Side-chain replacements in a minibinder against a prepilin peptidase domain

The target is a prepilin type IV endopeptidase peptidase domain-containing protein from Actinomycetes: MILEILAIAFFAKIAWYDIRTQMIKNSDLLATGLILLMLYWRNWLISFLNFTIYLMLYFISQRKLGEGDLKLSIICTLPLSSFFQLMHAVTITWLIGGVFALFKPKASFAFAPFMILGTVLAKFSIP

The starting binder has 81 residues: DIDSKPPKGKGHHRYRAKDFFIKVLKALLKLLEGPLKAVEEEVEDDDDDDDVEEIKKIIKILKALIKALKAVLKKLEELDD

Predicted complex (target, then binder):
């Protein structure tokens, strides 16, 4: 229970810091990653698949996807235990991001909140 | 207390989001399409099972999300004129 609360708190911290600064601290990534590995190390394959997806998107976008977001993709889906959850999380993340791009097509966005929200929604909506 | 200073996600602030999202959404839809169709066909072959019914609900939700994502992509392309 304590580790789950810490994980939620660090996810909130990462999202909030990204909203304010459009940056992701490596210290926050490391701390969150250790907590998530302690809780969800068994889901490492799903996390690796997520990283692979984001790595492909990173190159397809000609490296316009932020490197902080790519690093976050390694750990943010550790709570997800199935490929179905992963598919939902990624779809939700980019759906929300795409909607924001429709309304503010010239704006830059903090993307960590979308990635985290997609993971949280998928984990609790999809068994 | 000295932070390690690896690359930060600053670079993506300045891209024109429209072109970036169009390219990425097209790629993402293509990645999702194959696995979804394969799972649908496998599930359709069988069942009166409650477990299969749960999977069908999950697939239905995903199909709705993908349909919404396709709609967003279409509208982004329309903004590009």
């Amino acid at each position: 229970m304590i580790l789950e609360i810490l994980a939620i708190a660090f996810f909130a911290k990462i999202a909030w810091y990204d909203i304010r600064t459009q940056m992701i601290k490596n210290s926050d990534l490391l701390a969150t990653g250790l907590i998530l590995l302690m809780l969800y190390w068994r889901n490492w394959l799903i996390s690796f698949l997520n990283f692979t997806i984001y790595l492909m998107l990173y190159f397809i976008s000609q490296r316009k996807l932020g490197e902080g977001d790519l690093k976050l993709s390694i750990i943010c889906t550790l709570p997800l235990s199935s490929f179905f959850q992963l598919m939902h999380a990624v779809t939700i993340t980019w759906l929300i991001g795409g909607v924001f791009a429709l309304f503010k097509p010239k704006a830059s966005f903090a993307f960590a909140p979308f990635m985290i929200l997609g993971t949280v929604l998928a984990k609790f909506s999809i068994p | 207390d000295i932070d390690s200073k690896p690359p930060k996600g600053k670079g993506h602030h300045r891209y024109r989001a429209k072109d970036f999202f169009i390219k990425v959404l097209k790629a993402l839809l293509k990645l999702l399409e194959g696995p979804l169709k394969a799972v649908e066909e496998e599930v359709e072959d069988d069942d009166d099972d409650d477990d299969v019914e749960e999977i069908k609900k999950i697939i239905k939700i995903l199909k709705a999300l993908i349909k919404a994502l396709k709609a967003v992509l279409k509208k982004l392309e329309e903004l590009d004129d």

The site is a largely hydrophobic, helical surface running from target Phe83 through Trp94 to Leu102, bordered by loops that carry Lys64 and Lys106. The binder meets it with two helices and an N-terminal loop. Every structure and outcome here is predicted, and none rests on a binding measurement. Replacements always refer to the binder, and each candidate is compared with the parent, the best design so far.

Candidate 1 is L76K + L79F. Leu76, in helix 2, rests on target Ala101 and Leu102, and Leu79, in the loop beyond, also meets Leu102. Does this pair favour or disfavour binding?

Result: It strongly disfavours predicted binding, and no reliable bound arrangement emerges. A charge on this nonpolar patch is a plausible cause, though the bulkier Phe79 may contribute.

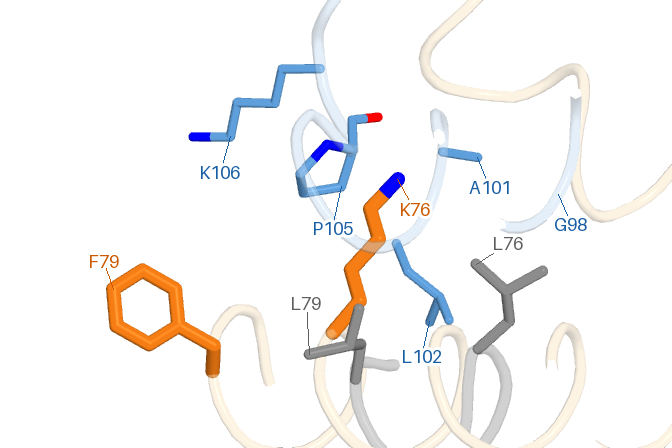
L76K + L79F laid onto the parent's pose near target Ala101 and Leu102, with old side chains gray, new ones orange and target residues blue. Only one of the repeated predictions is pictured each time, with dashes for its possible hydrogen bonds; the text counts only contacts that most of the models share.

Candidate 2 is L32F + L36R, both in helix 1. Leu32 lies against target Met87, which Leu36 only grazes. In which direction, if any, does binding move?

Result: Sharply downward in the prediction, with no convincing placement of the binder. The ring may crowd Met87, or the arginine may be ill suited to its greasy surroundings.

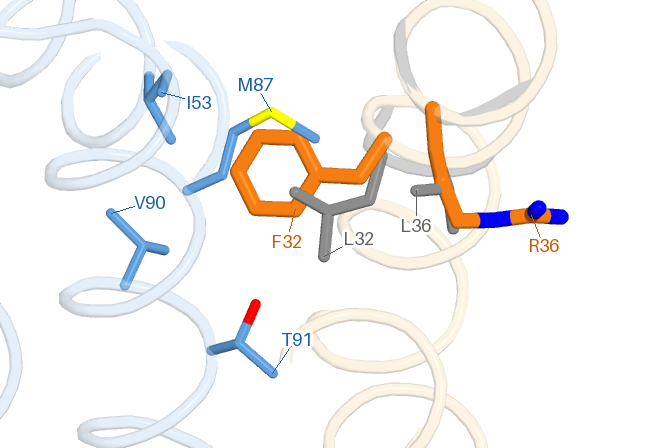
L32F + L36R near target Met87, Val90 and Thr91.

Candidate 3 is R16I + E54D. Arg16, in the N-terminal loop, sits near the like charge of target Lys106, while Glu54 in helix 2 brushes target Pro127. Does the binder lose some of its hold?

Result: Yes, the predicted hold is reduced. Ile16 reaches target Lys64, Asp54 has no lasting contact, and binder Lys23 leaves target Ile60. Removing an apparent repulsion is not enough here, perhaps because aspartate supports a helix less well than glutamate.

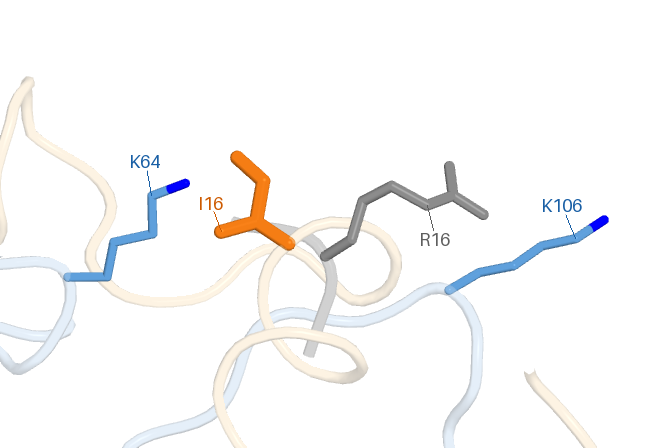
R16I with target Lys64 and Lys106.

Candidate 4 is L25Y + L28F. Both helix 1 leucines lean on target Trp94, and Leu28 also touches Val90. Is the effect on affinity positive, negative or null?

Result: Strongly negative, as computed. Tyr25 hydrogen-bonds to the Trp94 backbone and Phe28 adds target Leu57, but the binder shifts, losing contacts with target Ile60, Ser61 and Met87 while gaining others around Ala101 and Lys106. The two rings together may be too bulky for the original fit.

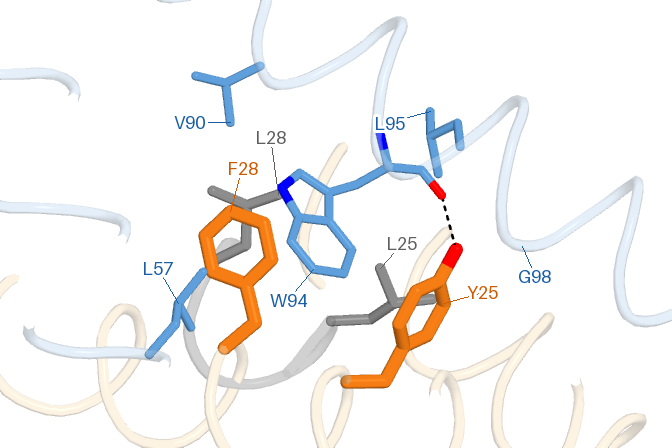
L25Y + L28F around target Leu57, Val90 and Trp94.

Candidate 5 is V24N + L79I. Val24 in helix 1 touches target Leu57 and Trp94, and Leu79 touches target Leu102. Is a colleague right to expect poorer binding than the parent's?

Result: No, it is predicted to bind more strongly and becomes the parent. Asn24 keeps Trp94 but releases Leu57, and Ile79 adds target Pro105. Binder Ser4 gains a hydrogen bond to the target Ile24 backbone, and binder Arg16 and Ala17 settle against Lys106 and Ala101. Better seating at this end may outweigh contacts lost at Ser61 and Met87, though neither replacement can be credited alone.

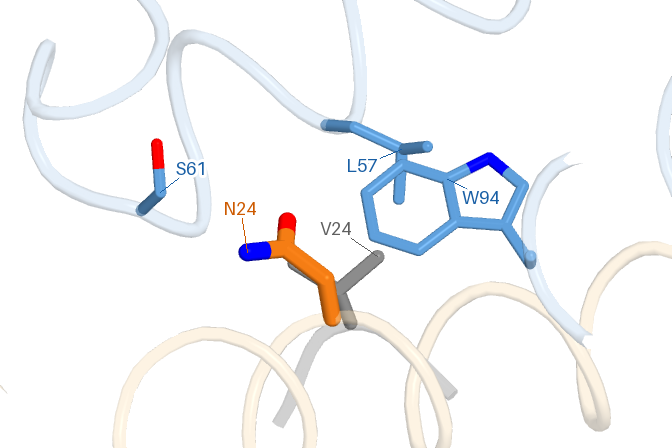
V24N beside target Leu57, Ser61 and Trp94.

Candidate 6 is F20M + V72G. Phe20 in helix 1 nestles among target Leu65, Trp94, Phe109 and Phe111, and Val72 in helix 2 covers target Gly98 and Leu102. Is binding favoured or disfavoured?

Result: Predicted binding is heavily disfavoured, and the complex has no dependable geometry. Methionine gives up a ring in an aromatic cluster, while glycine removes a side chain and tends to loosen helices. Either could be responsible.

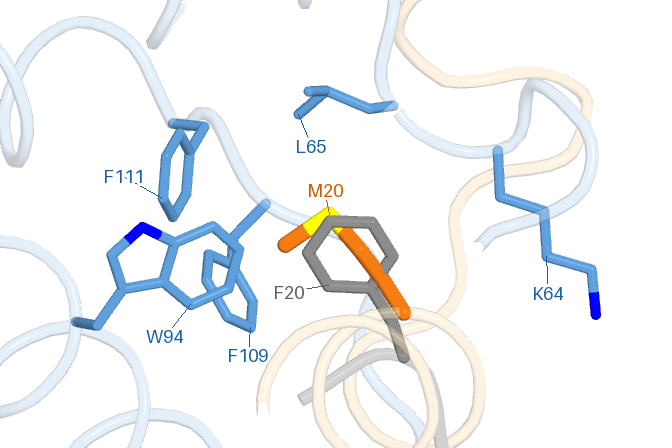
F20M among target Leu65, Trp94, Phe109 and Phe111.

Candidate 7 is L28F + L76F. Leu28 contacts target Val90 and Trp94, and Leu76 contacts target Ala101 and Leu102. Which way, if at all, does binding go?

Result: Steeply downward in the model. Phe28 adds target Thr91 and Phe76 adds Gly98, yet binder Phe21 loses target Phe114 and Ile79 loses Leu102. The rings may prop neighbouring side chains off the surface. Both candidates containing L28F fare badly, which casts suspicion on it without isolating it.

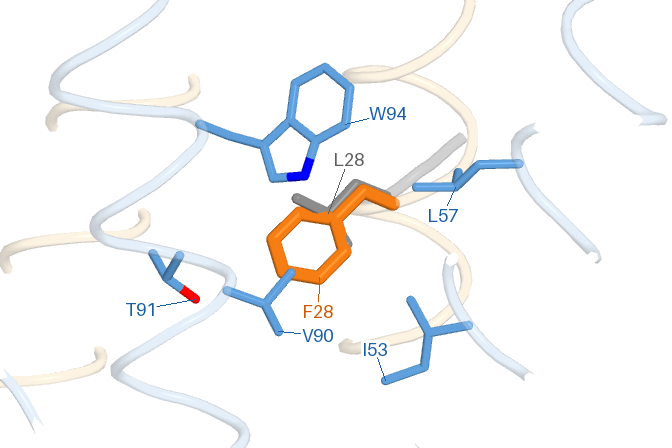
L28F near target Val90, Thr91 and Trp94.

Candidate 8 is I2D + P6G, in the N-terminal loop. Ile2 skims target Asn26 and Ser27, and Pro6 rests on target Met23. Is the hold on the target reduced?

Result: No, the predicted hold is about the same, and the parent stays. Asp2 forms a backbone-to-backbone hydrogen bond with Asn26, while Gly6 lies only loosely near target Gln22 and Gly66. These peripheral changes may cancel or simply matter little.

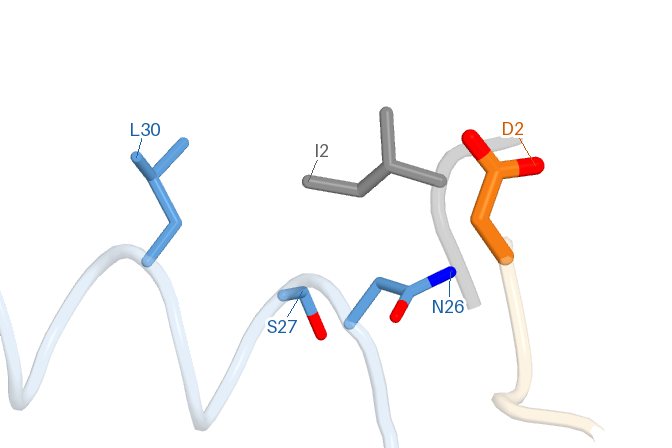
I2D near target Asn26 and Ser27.

Candidate 9 is H12Q + V72F. His12, in the N-terminal loop, has no consistent target partner, and Val72 sits over target Gly98 and Leu102. Is the change in affinity positive, negative or null?

Result: Negative, by a large predicted margin. Gln12 makes only glancing contacts, and Phe72 spreads onto target Leu95 and Val99. The binder shifts, and its Phe21 loses target Phe111 and Phe114. Gly98 allows a close approach between helices, which a large ring probably obstructs.

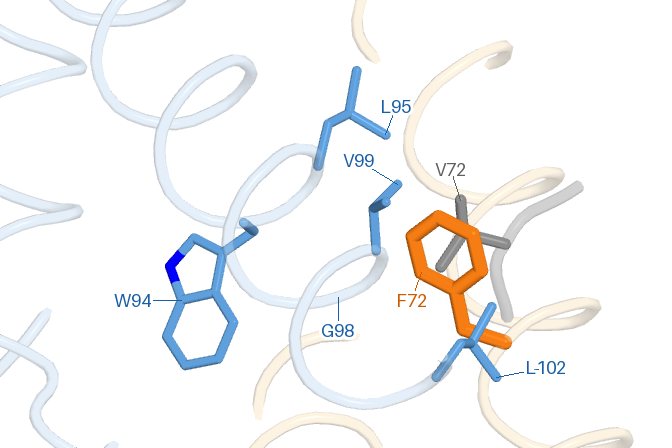
V72F against target Leu95, Gly98, Val99 and Leu102.

Candidate 10 is I2V + V72F. Ile2 lightly touches target Asn26 and Ser27, and Val72 again starts on Gly98 and Leu102. Is the colleague right that this binds more poorly than the parent?

Result: Yes, far more poorly by prediction. Val2 finds no stable partner. Phe72 again adds Leu95 and Val99, while binder Phe21 loses target Phe114 and binder Leu28 loses Val90. A similar loss alongside a different second replacement points to Phe72 as the likely cause.

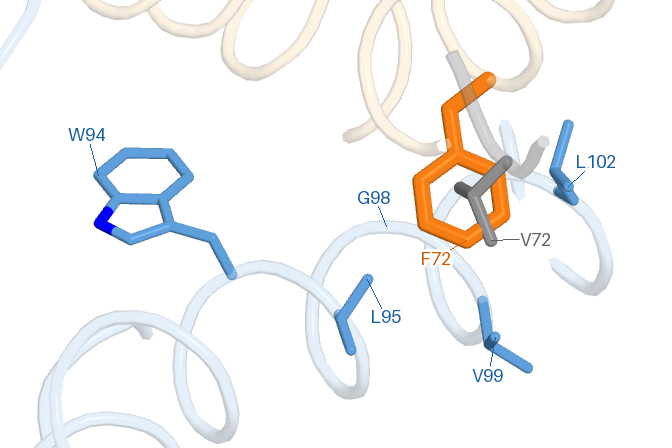
V72F with target Trp94, Leu95, Gly98 and Leu102.

Candidate 11 is A17K + K75E. Ala17 in helix 1 tucks against target Ala101, Pro105 and Phe109 and shares a backbone hydrogen bond with Pro105. Lys75 in helix 2 just reaches target Leu102. Does the pair favour binding?

Result: It disfavours computed binding. Glu75 lies on Leu102, but Lys17 trades the alanine's contacts for target Ser108 alone. Binder Lys18 also loses its backbone bond to Pro105, and Arg16 leaves Lys106. The long side chain probably keeps this target loop at a distance.

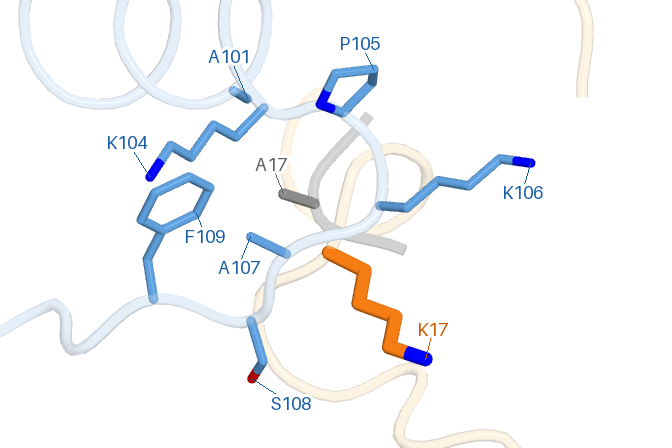
A17K beside target Ala101, Pro105, Ser108 and Phe109.

Candidate 12 is L36A + I61V. Leu36 is in marginal contact with target Met87, as is Ile61, in helix 2, with target His88 and Ile126. What direction, if any, does binding take?

Result: Downward, as modelled. Ala36 has no regular contact, and Val61 only grazes His88. Such faint contacts hardly explain the loss; the smaller side chains might weaken the binder's own packing.

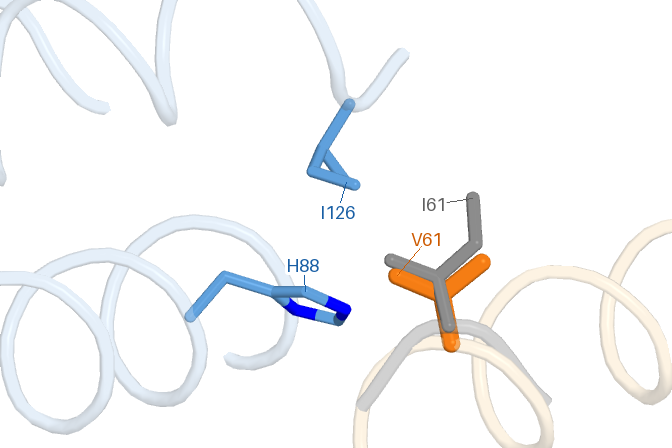
I61V near target His88 and Ile126.

Candidate 13 is I2D + D3E. Ile2 hovers by target Asn26 and Ser27, and its loop neighbour Asp3 lies against target Lys25. Does the hold slacken?

Result: No, the predicted hold is essentially unaffected, and the parent stays. Neither new residue keeps a persistent contact, suggesting that the tip of this loop contributes little.

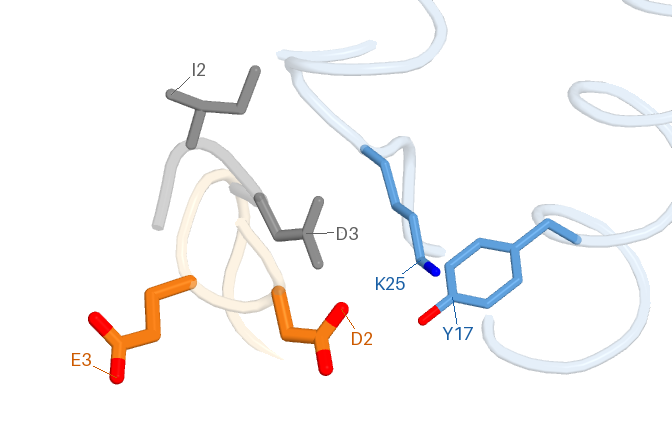
I2D + D3E near target Tyr17 and Lys25, with the parent laid onto the new pose.

Candidate 14 is K23D + V43A, both in helix 1. Lys23 lies along target Ile60 and Ser61 and hydrogen-bonds to the Ile60 backbone, while Val43 has no settled target contact. Is the effect positive, negative or null?

Result: Roughly null for predicted affinity, so the parent is kept. Ala43 remains uninvolved, and Asp23 forms a salt bridge with target Lys64. One polar interaction seems to substitute for another.

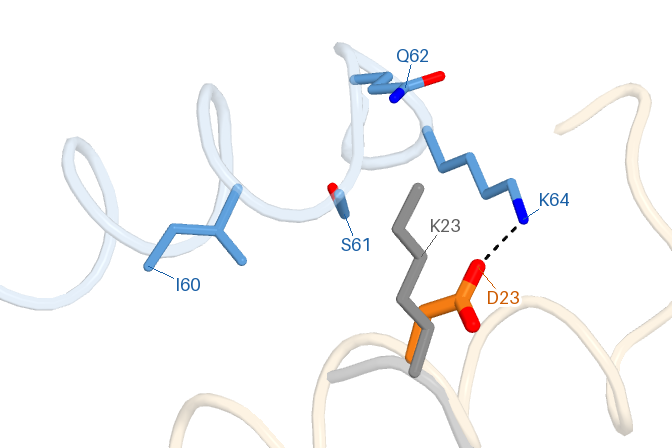
K23D near target Ile60, Ser61 and Lys64.

Candidate 15 is L62M + I79L. Leu62 in helix 2 contacts target Met87 and His88, with a backbone hydrogen bond to His88, and Ile79 contacts target Leu102 and Pro105. Is the colleague justified in expecting weaker binding?

Result: Yes, the prediction agrees. Both positions keep their partners and Met62 adds target Thr91, so the contacts do not explain the decline. Methionine's flexibility or the loss of isoleucine's shape could play a part.

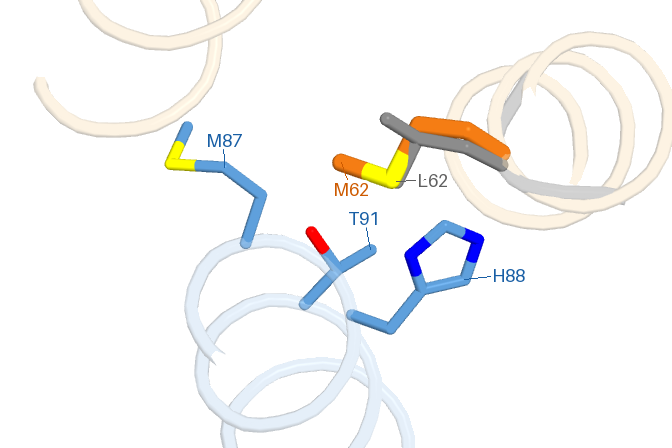
L62M with target Met87, His88 and Thr91.

Candidate 16 is L25I + P35V, both in helix 1. Leu25 touches target Trp94, and Pro35 touches target Phe83. Do these replacements favour or disfavour binding?

Result: They favour predicted binding, and this candidate becomes the parent. Ile25 keeps Trp94, and Val35 spans Phe83 and Met87. Binder Leu31 moves from target Met56 to Ile53, Leu32 gains Thr91 and Ile61 closes on His88, although the Ser4 bond to target Ile24 goes. Replacing proline restores a backbone NH and may let the helix lie more snugly, but L25I could share the credit.

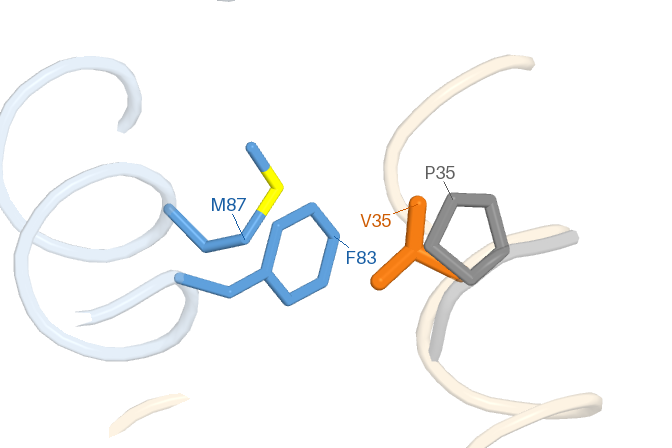
P35V against target Phe83 and Met87.

The best design carries V24N + L25I + P35V + L79I, has a confidently modelled interface, and is predicted to bind far better than the start: DIDSKPPKGKGHHRYRAKDFFIKNIKALLKLLEGVLKAVEEEVEDDDDDDDVEEIKKIIKILKALIKALKAVLKKLEEIDD

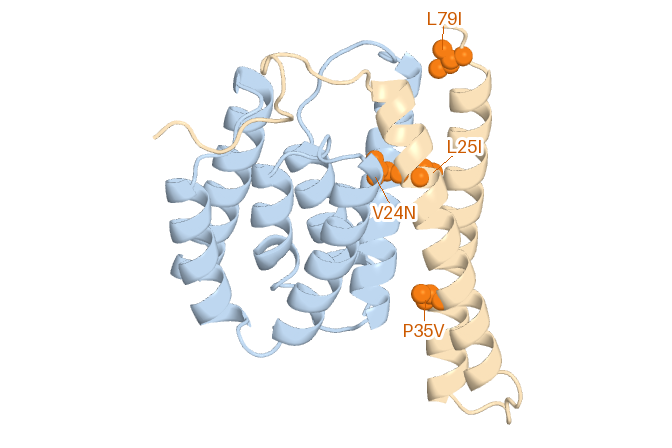
The final complex, with the target pale blue, the binder pale orange and the side chains that differ from the start as orange spheres.

For this target, the predictions favour closely fitted hydrophobic side chains. Binder Phe20 and Phe21 supply rings to the cluster of target Trp94, Phe109 and Phe111. Elsewhere the favoured residues are mostly aliphatic: Ile25, Leu28 and Leu69 at target Trp94; Val35, Ile58 and Leu62 along target Phe83 to His88; and Val72, Leu76 and Ile79 around target Leu102. A small residue at binder position 17 appears to suit the Pro105 loop. Polar side chains are accommodated at positions 23 and 24, and the N-terminal tip tolerates change.

Although every replacement is tested in a pair, the predictions argue against extra rings at positions 28 and especially 72, against lysine at 17 or 76, and against trimming 20 and 72, or 36 and 61, together. Additional contacts appear worthwhile only when the rest of the binder stays well seated.